Target, a phosphofructokinase from Pleomorphomonadaceae: MKPIVTLTLNPSIDDTAEAEVVKHTHKIRITNEQHDPGGGGINVTRVIQELGGSSIALYMSGGTTGQMFDELLAARNIPRRRIPIAQSTRVAHLVYERSTGLEYRFIPEGPEVSEIEWKRCLYALKDLEWDWCVGSGSLPRGMPENFYVQLADLVLERGGNLVLDTSGKPLDLALERGGITLFKPSEGEFAKLVGRPLPTVDDMVPAAKELIGSGRVKMIAITMGGDGALLVTADNHLFLKAPDVEVKSASGAGDSFVGGMVYGLASGLIPEDAFRLGVASGTASVMMPGTQLCQKADVDRILEEIGAHQHNW

Starting design, a 70-residue minibinder: PTVEDYLDMLETGEYTDSQLIDLLVEVSYFLIINEDIPQGIKDENTEIDAGSDPAKDRADYIELLEKALQ

Structure prediction before any mutation:
């Protein structure tokens, strides 16, 4: 099986810490500071590696913080292809306020990227061996809004499969282009894309089938947090209620779902079984603290719990 | 392609601006992944802020490839 390539165009160093109180105009003393490599595509690669699959994370990073980002990936043995850029990789700050149990997130826009720099990413995809490409996350400044359209053109030209986990105008343009294999929104993202409330699964299915029937996408997986997830294909749909588990961190659950589902699809599982693996991976991820994501043993156990009719994958 | 091959392409080829940008992307990527390229050359490659002036970018990469041959 060829590696699954994941694309993280605007990665971040996630600087997480705790404070008793986040108080404006005062020095805020933090504790338990940690630095982790951030980015949806990075996390998808991590999950695929944990499940025993093959993946390579393609990403852009630059400056001193970009060097630190690469070192964070190396320390975690993440298979990767780095595309250096001139401007510095962003640092995102996340502070957990102990007094309230609430979190503050400070997300910079990130570096501006030149035409040659983002085109190197497309060229790297031509150089790499893959059948599955996952595009995840926002575009940095300087990239055209149609970047994911250009990515789709490249993927379709070689007969590959494109998975998108993104939002906004870049997603709209990619869907108009069509030919996407899998699109994975949250329920809120899906309602926003469609332009109206979709309060139930019964409301979501016809909207998803319209996108599939128009050729925009082959299948859609809508994630609904603790309520579960919905798979829609041309032929049918499948709703899975997420198993009840003690939630330690919701961070990375969506990326873990994508990792599990794409690994299943790339391994030759039918969409319904790959989707079950995605749900199990996302569920296992929320059982872990911080950004540790899922563990294979938990995924395997949860997969058995999901289906009375367990499938080998 | 070798360093010598890319240098010849940049010195002698006739390209539209779009074709030239594509070639410069290929050359830049080759310098990134090729283990035989000295780190100093890789660092200079990263520092070239290309994209606004293809003719200047072409000259910069010719100079960089010439250094890589030394």
């Amino acid at each position: 099986m060829k590696p699954i390539v994941t694309l993280t165009l605007n990665p971040s160093i996630d600087d997480t810490a705790e404070a008793e109180v986040v108080k404006h105009t005062h020095k805020i003393r933090i504790t338990n500071e940690q630095h982790d490599p951030g980015g949806g595509g990075i996390n998808v690669t991590r999950v695929i590696q944990e499940l025993g699959g093959s993946s390579i994370a393609l990403y852009m990073s630059g400056g001193t913080t970009g060097q630190m980002f690469d070192e964070l990936l190396a320390a975690r043995n993440i298979p990767r292809r780095r595309i250096p850029i001139a401007q510095s990789t962003r640092v995102a700050h996340l502070v957990y306020e102990r007094s309230t149990g609430l979190e503050y997130r400070f997300i910079p826009e990130g570096p501006e990227v030149s035409e040659i720099e983002w085109k190197r990413c497309l060229y790297a995809l031509k150089d790499l061996e893959w059948d599955w490409c996952v595009g995840s996350g926002s575009l940095p400044r300087g990239m055209p809004e149609n970047f994911y359209v250009q990515l789709a053109d490249l993927v379709l030209e070689r007969g590959g499969n494109l998975v998108l986990d993104t939002s906004g105008k870049p997603l709209d343009l990619a869907l108009e282009r069509g030919g996407i294999t899998l699109f994975k929104p949250s329920e809120g993202e899906f309602a926003k894309l469609v332009g109206r409330p979709l309060p139930t699964v019964d409301d979501m299915v016809p909207a998803a089938k319209e996108l599939i029937g128009s050729g925009r996408v082959k299948m859609i997986a809508i994630t609904m947090g603790g309520d579960g997830a919905l798979l829609v294909t041309a032929d049918n749909h499948l709703f899975l209620k997420a198993p009840d588990v003690e939630v330690k961190s919701a961070s990375g659950a969506g990326d873990s779902f994508v990792g599990g589902m794409v690994y299943g699809l790339a391994s030759g599982l039918i969409p319904e079984d790959a989707f079950r693996l995605g749900v199990a991976s996302g569920t296992a991820s929320v059982m872990m603290p911080g950004t540790q994501l899922c563990q294979k043993a938990d995924v395997d156990r949860i997969l058995e719990e999901i289906g009375a009719h367990q499938h080998n994958w | 392609p070798t360093v010598e091959d890319y240098l010849d392409m940049l010195e002698t080829g006739e390209y539209t601006d779009s074709q030239l940008i594509d070639l410069l992307v290929e050359v830049s990527y080759f310098l990134i992944i090729n283990e035989d390229i000295p780190q100093g050359i890789k660092d200079e490659n990263t520092e070239i802020d290309a994209g606004s002036d293809p003719a200047k970018d072409r000259a910069d990469y010719i100079e960089l490839l010439e250094k890589a041959l030394q």

The site on the target combined a helix face running from Glu115 to Asp127, a neighbouring strand from Arg81 to Pro84, and the loop residues Ile85, Ala86 and Ser114. Nonpolar surface from Ile83, Pro84, Ile116 and Tyr123 lay among charged side chains such as Lys119 and Arg120.

The starting binder laid its second helix across this site. Its Val25 sat against the target helix, its Ser28 hydrogen-bonded to target Arg120, and its Tyr29 reached both helix and strand. Thr46 and Ala50 of the binder's third helix added packing, while Tyr61 of the fourth also hydrogen-bonded to Arg120. All structures and outcomes described here were computed, and none was measured in the laboratory.

Each trial altered the best design up to that point, called the working design. The first checked E26Q in silico, and it looked like a wash. Glu26, in the binder's second helix, rested against target Tyr123, and glutamine did the same. The two side chains have nearly the same length and shape, which suggested that this contact did not need a negative charge. Glu26 was kept.

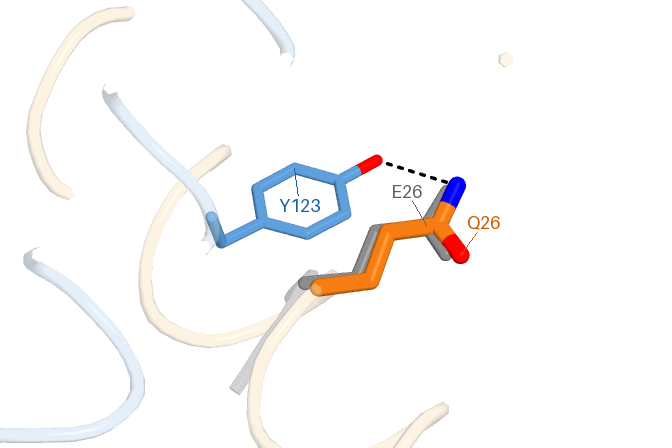
E26Q beside target Tyr123, with the old side chain in gray, the new one in orange and the target residue in blue. Throughout, dashed lines are the polar contacts of just the one model drawn; only those that persist from model to model count as bonds in the text.

With E26R/Y29D introduced, the predicted affinity for the target fell sharply. Binder Tyr29 had packed against target Ile83, Tyr123, Ala124 and Asp127, with hydrogen bonds to Arg81 and Asp127. The variant could not be placed reliably on the target and was dropped. Aspartate lacks the ring and reach of tyrosine and would bring a negative charge toward Asp127, a plausible cause, although arginine at binder position 26 may have contributed.

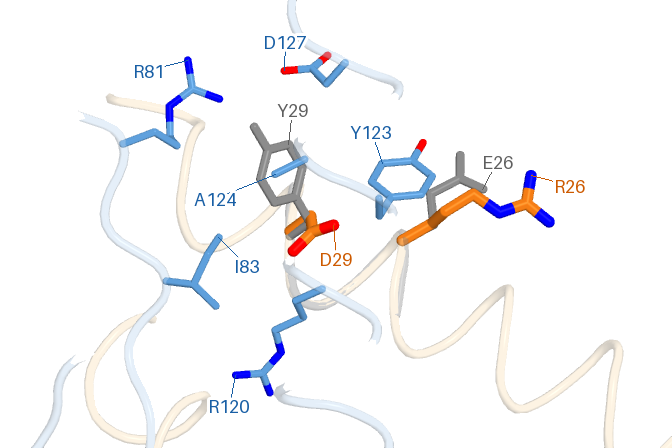
E26R/Y29D laid onto the earlier design's pose, with target Arg81, Ile83, Tyr123 and Asp127.

In the S28A/Y29K variant, the modelled bond with the target was far weaker than in the working design. No dependable binding arrangement emerged. Alanine has no hydroxyl to continue Ser28's hydrogen bond to target Arg120, and lysine would replace an aromatic ring with a flexible, positive chain near target Arg81. Both replacements of Tyr29 had fared badly, though each came with a second substitution. The starting design stayed in place.

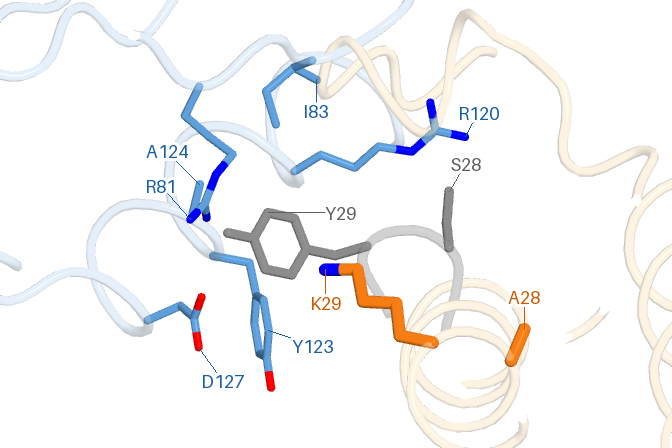
S28A/Y29K laid onto the earlier design's pose, with target Arg81, Arg120, Tyr123 and Asp127.

Checked computationally, I21R/A50I looked like a large downgrade. Binder Ile21 had leaned on target Lys119, and binder Ala50 on target Ile116, whereas the variant's position was too uncertain to assign contacts. Arginine may have been repelled by the lysine, or the branched isoleucine may have crowded a space that suited alanine. Neither substitution was retained.

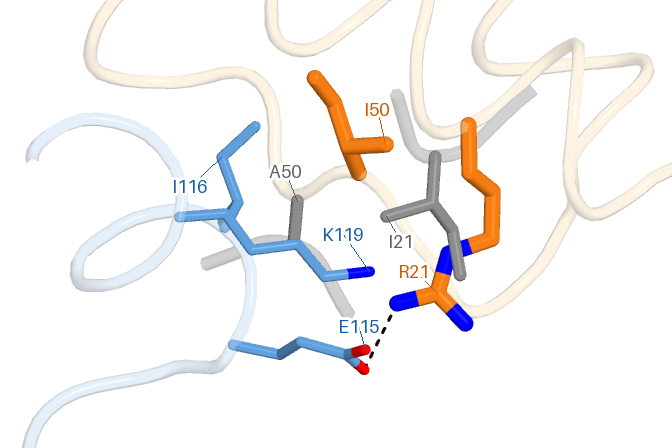
I21R/A50I with target Glu115, Ile116 and Lys119.

With I33M/D49E introduced, the computed affinity rose. Met33, in the binder's second helix, packed against target Arg81 as isoleucine had. In the third helix, Asp49 had grazed target Ser114, while Glu49 made no consistent contact. Elsewhere, binder Ser28 gained packing against target Ile116. Flexible methionine may have fitted better along the arginine side chain, but the trial could not apportion the gain. Both substitutions entered the working design.

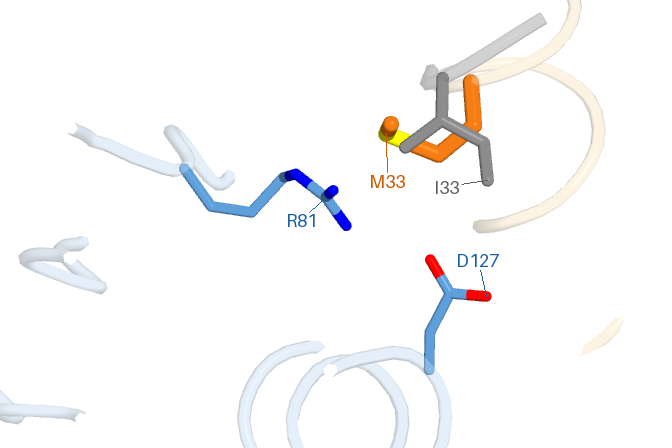
I33M with target Arg81 and Asp127.

In the D57L/Y61W variant, binding was predicted to be stronger than in the working design. Both positions lay in the binder's fourth helix. Asp57 had made no lasting contact, whereas Leu57 brushed target Ile116. Tyr61 by now packed against Ile116, and tryptophan did likewise. Binder Ile21 also gained contact with Ile116, while Ser28 and Ala50 lost theirs. A more hydrophobic surround for this target isoleucine was a reasonable explanation, and the pair was carried forward together.

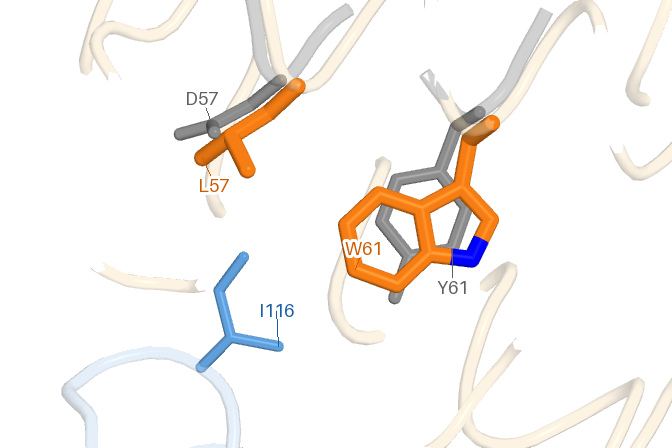
D57L/Y61W with target Ile116.

I21D/L24D, checked in silico, looked like a severe downgrade. Binder Ile21 had packed against target Ile116, and Leu24 had touched it lightly. With two aspartates there, no trustworthy complex was obtained. Burying carboxylates against a hydrocarbon side chain costs them their water and offers little in return, and aspartate is also a poor helix former. Either effect could have been responsible, and the pair was discarded.

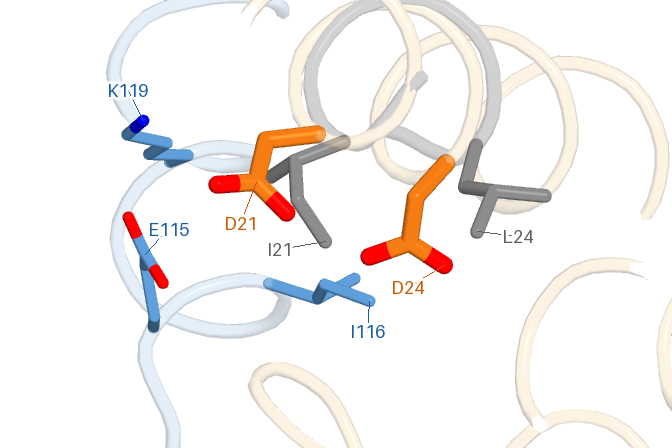
I21D/L24D laid onto the earlier design's pose, with target Glu115, Ile116 and Lys119.

With E49A introduced, the predicted affinity rose greatly. Glu49 had found no stable partner, but Ala49 packed against target Ile116 and made a backbone hydrogen bond with target Ser114. Binder Ile21 gained contact with target Glu115, while Trp61 lost its packing on Ile116.

Because this substitution came alone, the gain could be assigned to it. A small, uncharged side chain probably let the third helix approach closely enough for its backbone to bond, and it may also have relieved repulsion from target Glu117. Ala49 joined Met33, Leu57 and Trp61 in the working design.

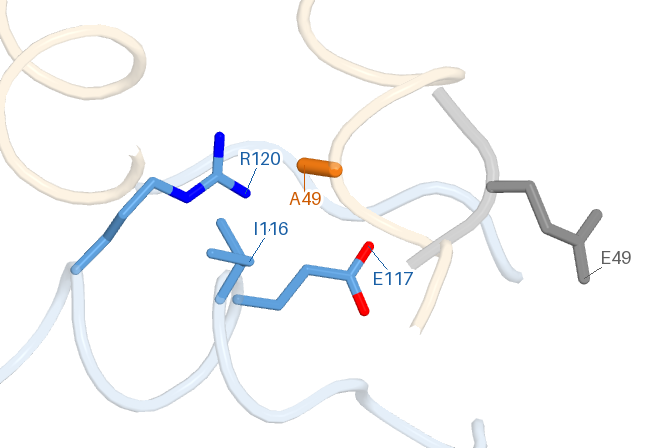
E49A with the old binder laid onto the new pose, showing target Ile116, Glu117 and Arg120.

In the A50S variant, the modelled bond was about as strong as in the working design. Alanine and serine at this binder position both made only glancing contact with target Ala86, Ser114 and Glu117. The added hydroxyl apparently fitted without finding a useful partner, so Ala50 remained.

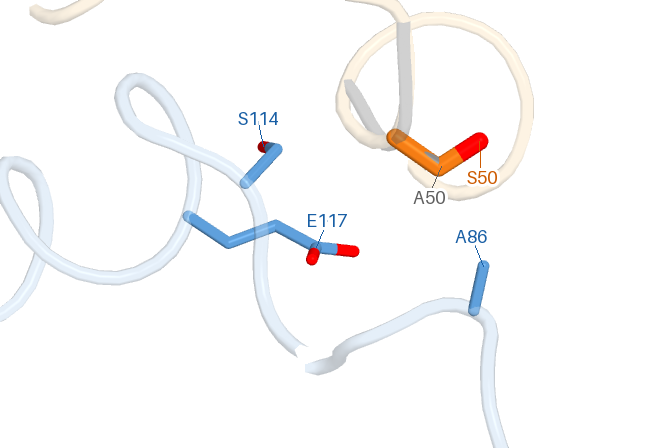
A50S with target Ala86, Ser114 and Glu117.

A computational check of T46M pointed to a downgrade. Binder Thr46 lay against target Pro84 and Ile85, where the strand gave way to a loop, and methionine reached the same residues. The contacts therefore did not explain the loss, although compact threonine may simply have fitted the space better. Thr46 was kept.

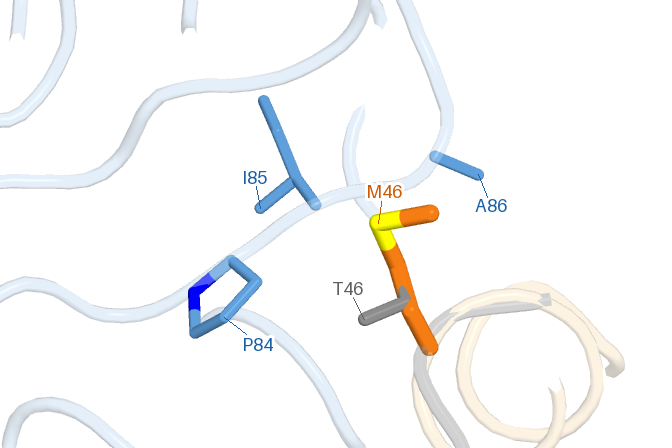
T46M with target Pro84, Ile85 and Ala86.

With E26D introduced, the computed affinity fell steeply. Binder Asp26 still packed against target Tyr123 and even added a hydrogen bond to it, so the contacts alone gave no reason for the fall. Since glutamine had been tolerated here in the starting design, side-chain length or helix-forming tendency may have mattered more than charge. An extra hydrogen bond was no guarantee of a better design, and Glu26 stayed.

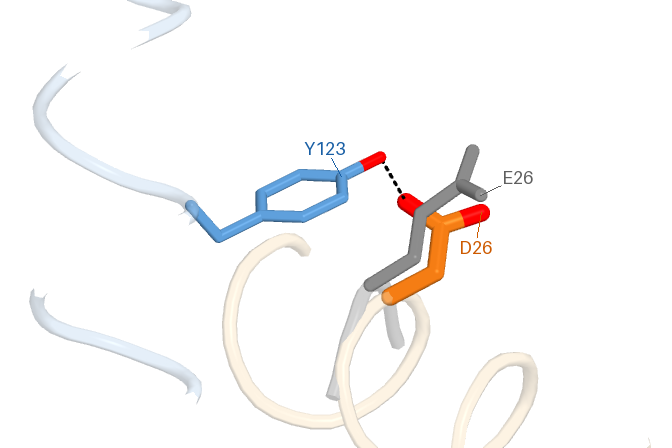
E26D with target Tyr123.

In the V25E/E26W variant, the predicted bond was much weaker than in the working design. Binder Val25 had nestled among target Ile116, Lys119, Arg120 and Tyr123, and the variant had no well-defined placement. Glutamate might seem a good match for lysine and arginine, but their long hydrocarbon stems can form a nonpolar wall, which probably suited valine. Bulky tryptophan beside Tyr123 could also have interfered. Both substitutions were left behind.

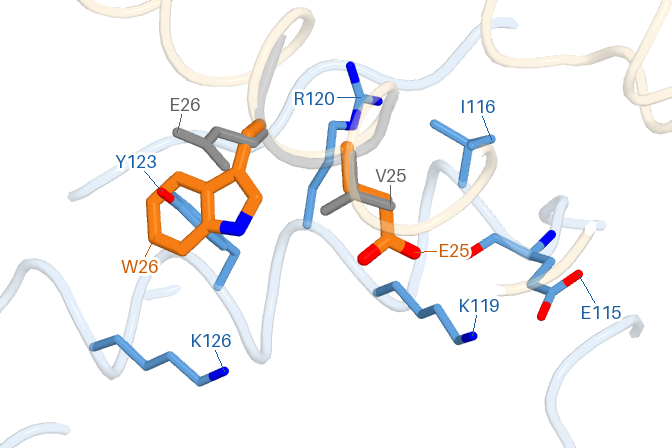
V25E/E26W laid onto the earlier design's pose, with target Ile116, Lys119, Arg120 and Tyr123.

Checked in silico, D22H/G51D looked like a major downgrade. Asp22, in the binder's second helix, had formed a salt bridge with target Lys119, whereas histidine held no regular contact. At binder loop position 51, glycine and aspartate both just skimmed target Ser114. The lost charge pair was the most visible explanation, though the loop may also have needed glycine's backbone freedom. The working design was unchanged.

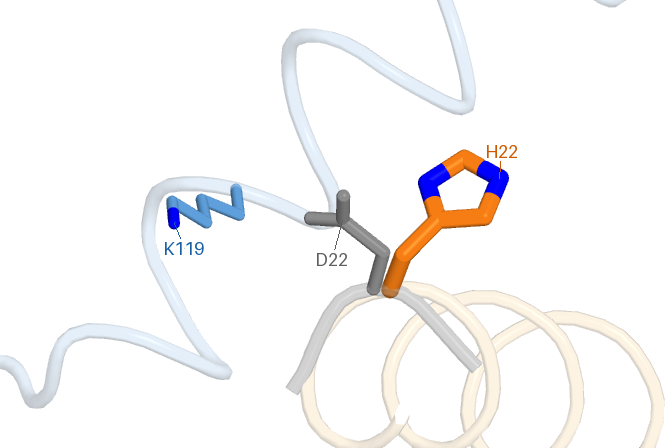
D22H with target Lys119.

With D22P/G51I introduced, the expected affinity dropped a long way. No reliable pose was found for this variant. Proline could not maintain the salt bridge to target Lys119 and, lacking a backbone amide hydrogen, tends to disrupt a helix. Isoleucine would also add bulk near target Ser114. Binder Asp22 and Gly51 had again changed together, so their roles could not be separated, and both were retained.

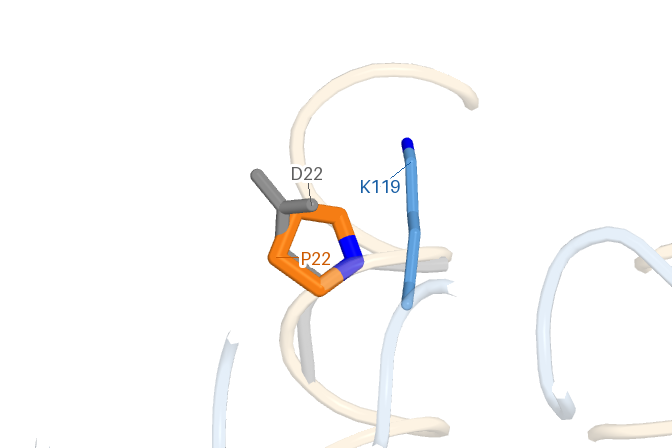
D22P laid onto the earlier design's pose, with target Lys119.

In the E26S/S28Q variant, modelled binding was far weaker than in the working design. Ser26 kept only a faint contact with target Tyr123, and although Gln28 still hydrogen-bonded to target Arg120, the binder shifted on the site. Its Ser18 gained hydrogen bonds to target Glu115 and Lys119, and its Leu24 packed against Ile116. Meanwhile, binder Tyr29 lost its hydrogen bonds to target Arg81 and Asp127 and its packing on Ile83. The new contacts apparently could not make up for unseating the tyrosine, and the variant was set aside.

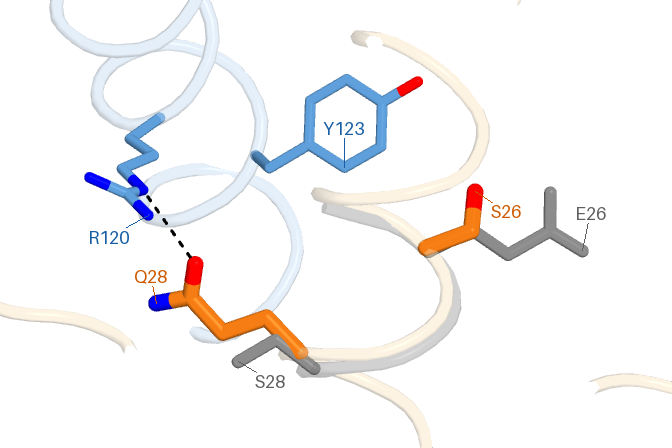
E26S/S28Q with the old binder laid onto the new pose, showing target Arg120 and Tyr123.

When I32E/A49S was checked computationally, it looked like an even trade. Binder Ile32 had packed against target Pro84 and Arg120, and glutamate kept only the Pro84 contact. Ser49 preserved the backbone bond to target Ser114 and exchanged packing on Ile116 for a hydrogen bond to Arg120, while binder Ser28 lost its own bond to that arginine. Gains and losses may have cancelled. The result was consistent with position 49 suiting a small, uncharged residue, but neither substitution was adopted.

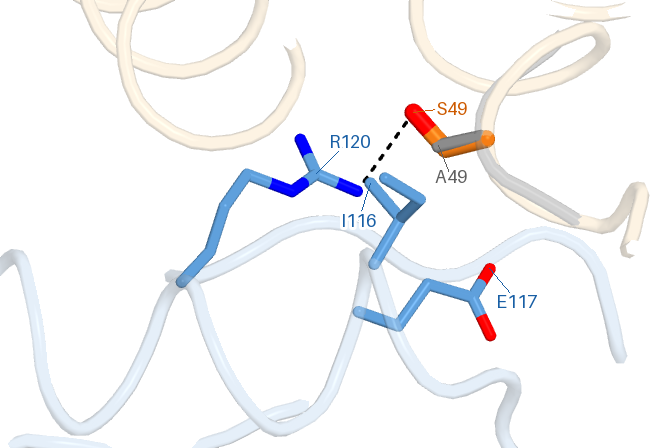
A49S with target Ile116, Glu117 and Arg120.

With I32L/M33H introduced, the predicted affinity fell. Binder Leu32 stayed against target Pro84 but lacked isoleucine's contact with Arg120, and His33 packed against target Arg81 as methionine had. Glu32 had given up the same Arg120 contact without a net penalty, albeit alongside Ser49, so that loss was an uncertain explanation. The rigid histidine ring may instead have followed Arg81 less well. The pair was not kept.

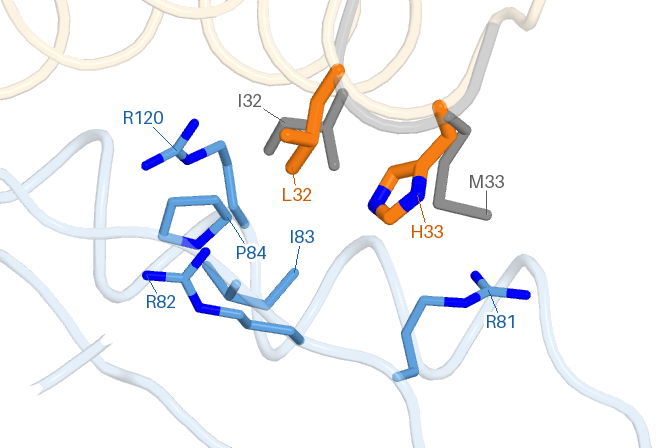
I32L/M33H with target Arg81, Arg82, Ile83, Pro84 and Arg120.

The best design overall was the one from the E49A trial, which differed from the start by I33M/D49A/D57L/Y61W. It ranked far above the starting design in the predictions, and its interface was modelled with confidence.

Final design: PTVEDYLDMLETGEYTDSQLIDLLVEVSYFLIMNEDIPQGIKDENTEIAAGSDPAKLRADWIELLEKALQ

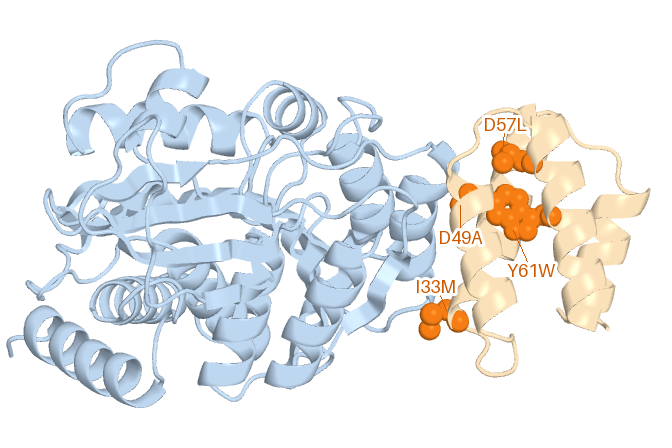
The whole final complex, with the target in pale blue, the binder in pale orange and the side chains that differ from the start as orange spheres.

Taken together, the predictions favored a binder whose second helix carried the interface. That meant a compact hydrophobic residue at position 25 against the target helix, and tyrosine at 29 to pack between helix and strand while bonding to target Arg81 and Asp127. Around these sat binder Asp22 opposite target Lys119, glutamate or glutamine at 26 against Tyr123, a small hydrogen-bonding serine at 28 for Arg120, and Ile32 and Met33 along the target strand. Most of these preferences came from paired substitutions and were correspondingly less certain.

Around target Ile116, the predictions favored nonpolar side chains at binder positions 21, 24 and 57, with Trp61 having accompanied Leu57. The clearest single gain came from a small, uncharged residue at binder position 49, whose backbone could then bond to target Ser114. Threonine was preferred to methionine at 46, and either alanine or serine served at 50. The changes to avoid were charges at binder positions 21, 24, 25 and 29, an acidic side chain at 49, a shortened one at 26, and the joint replacement of Asp22 and Gly51.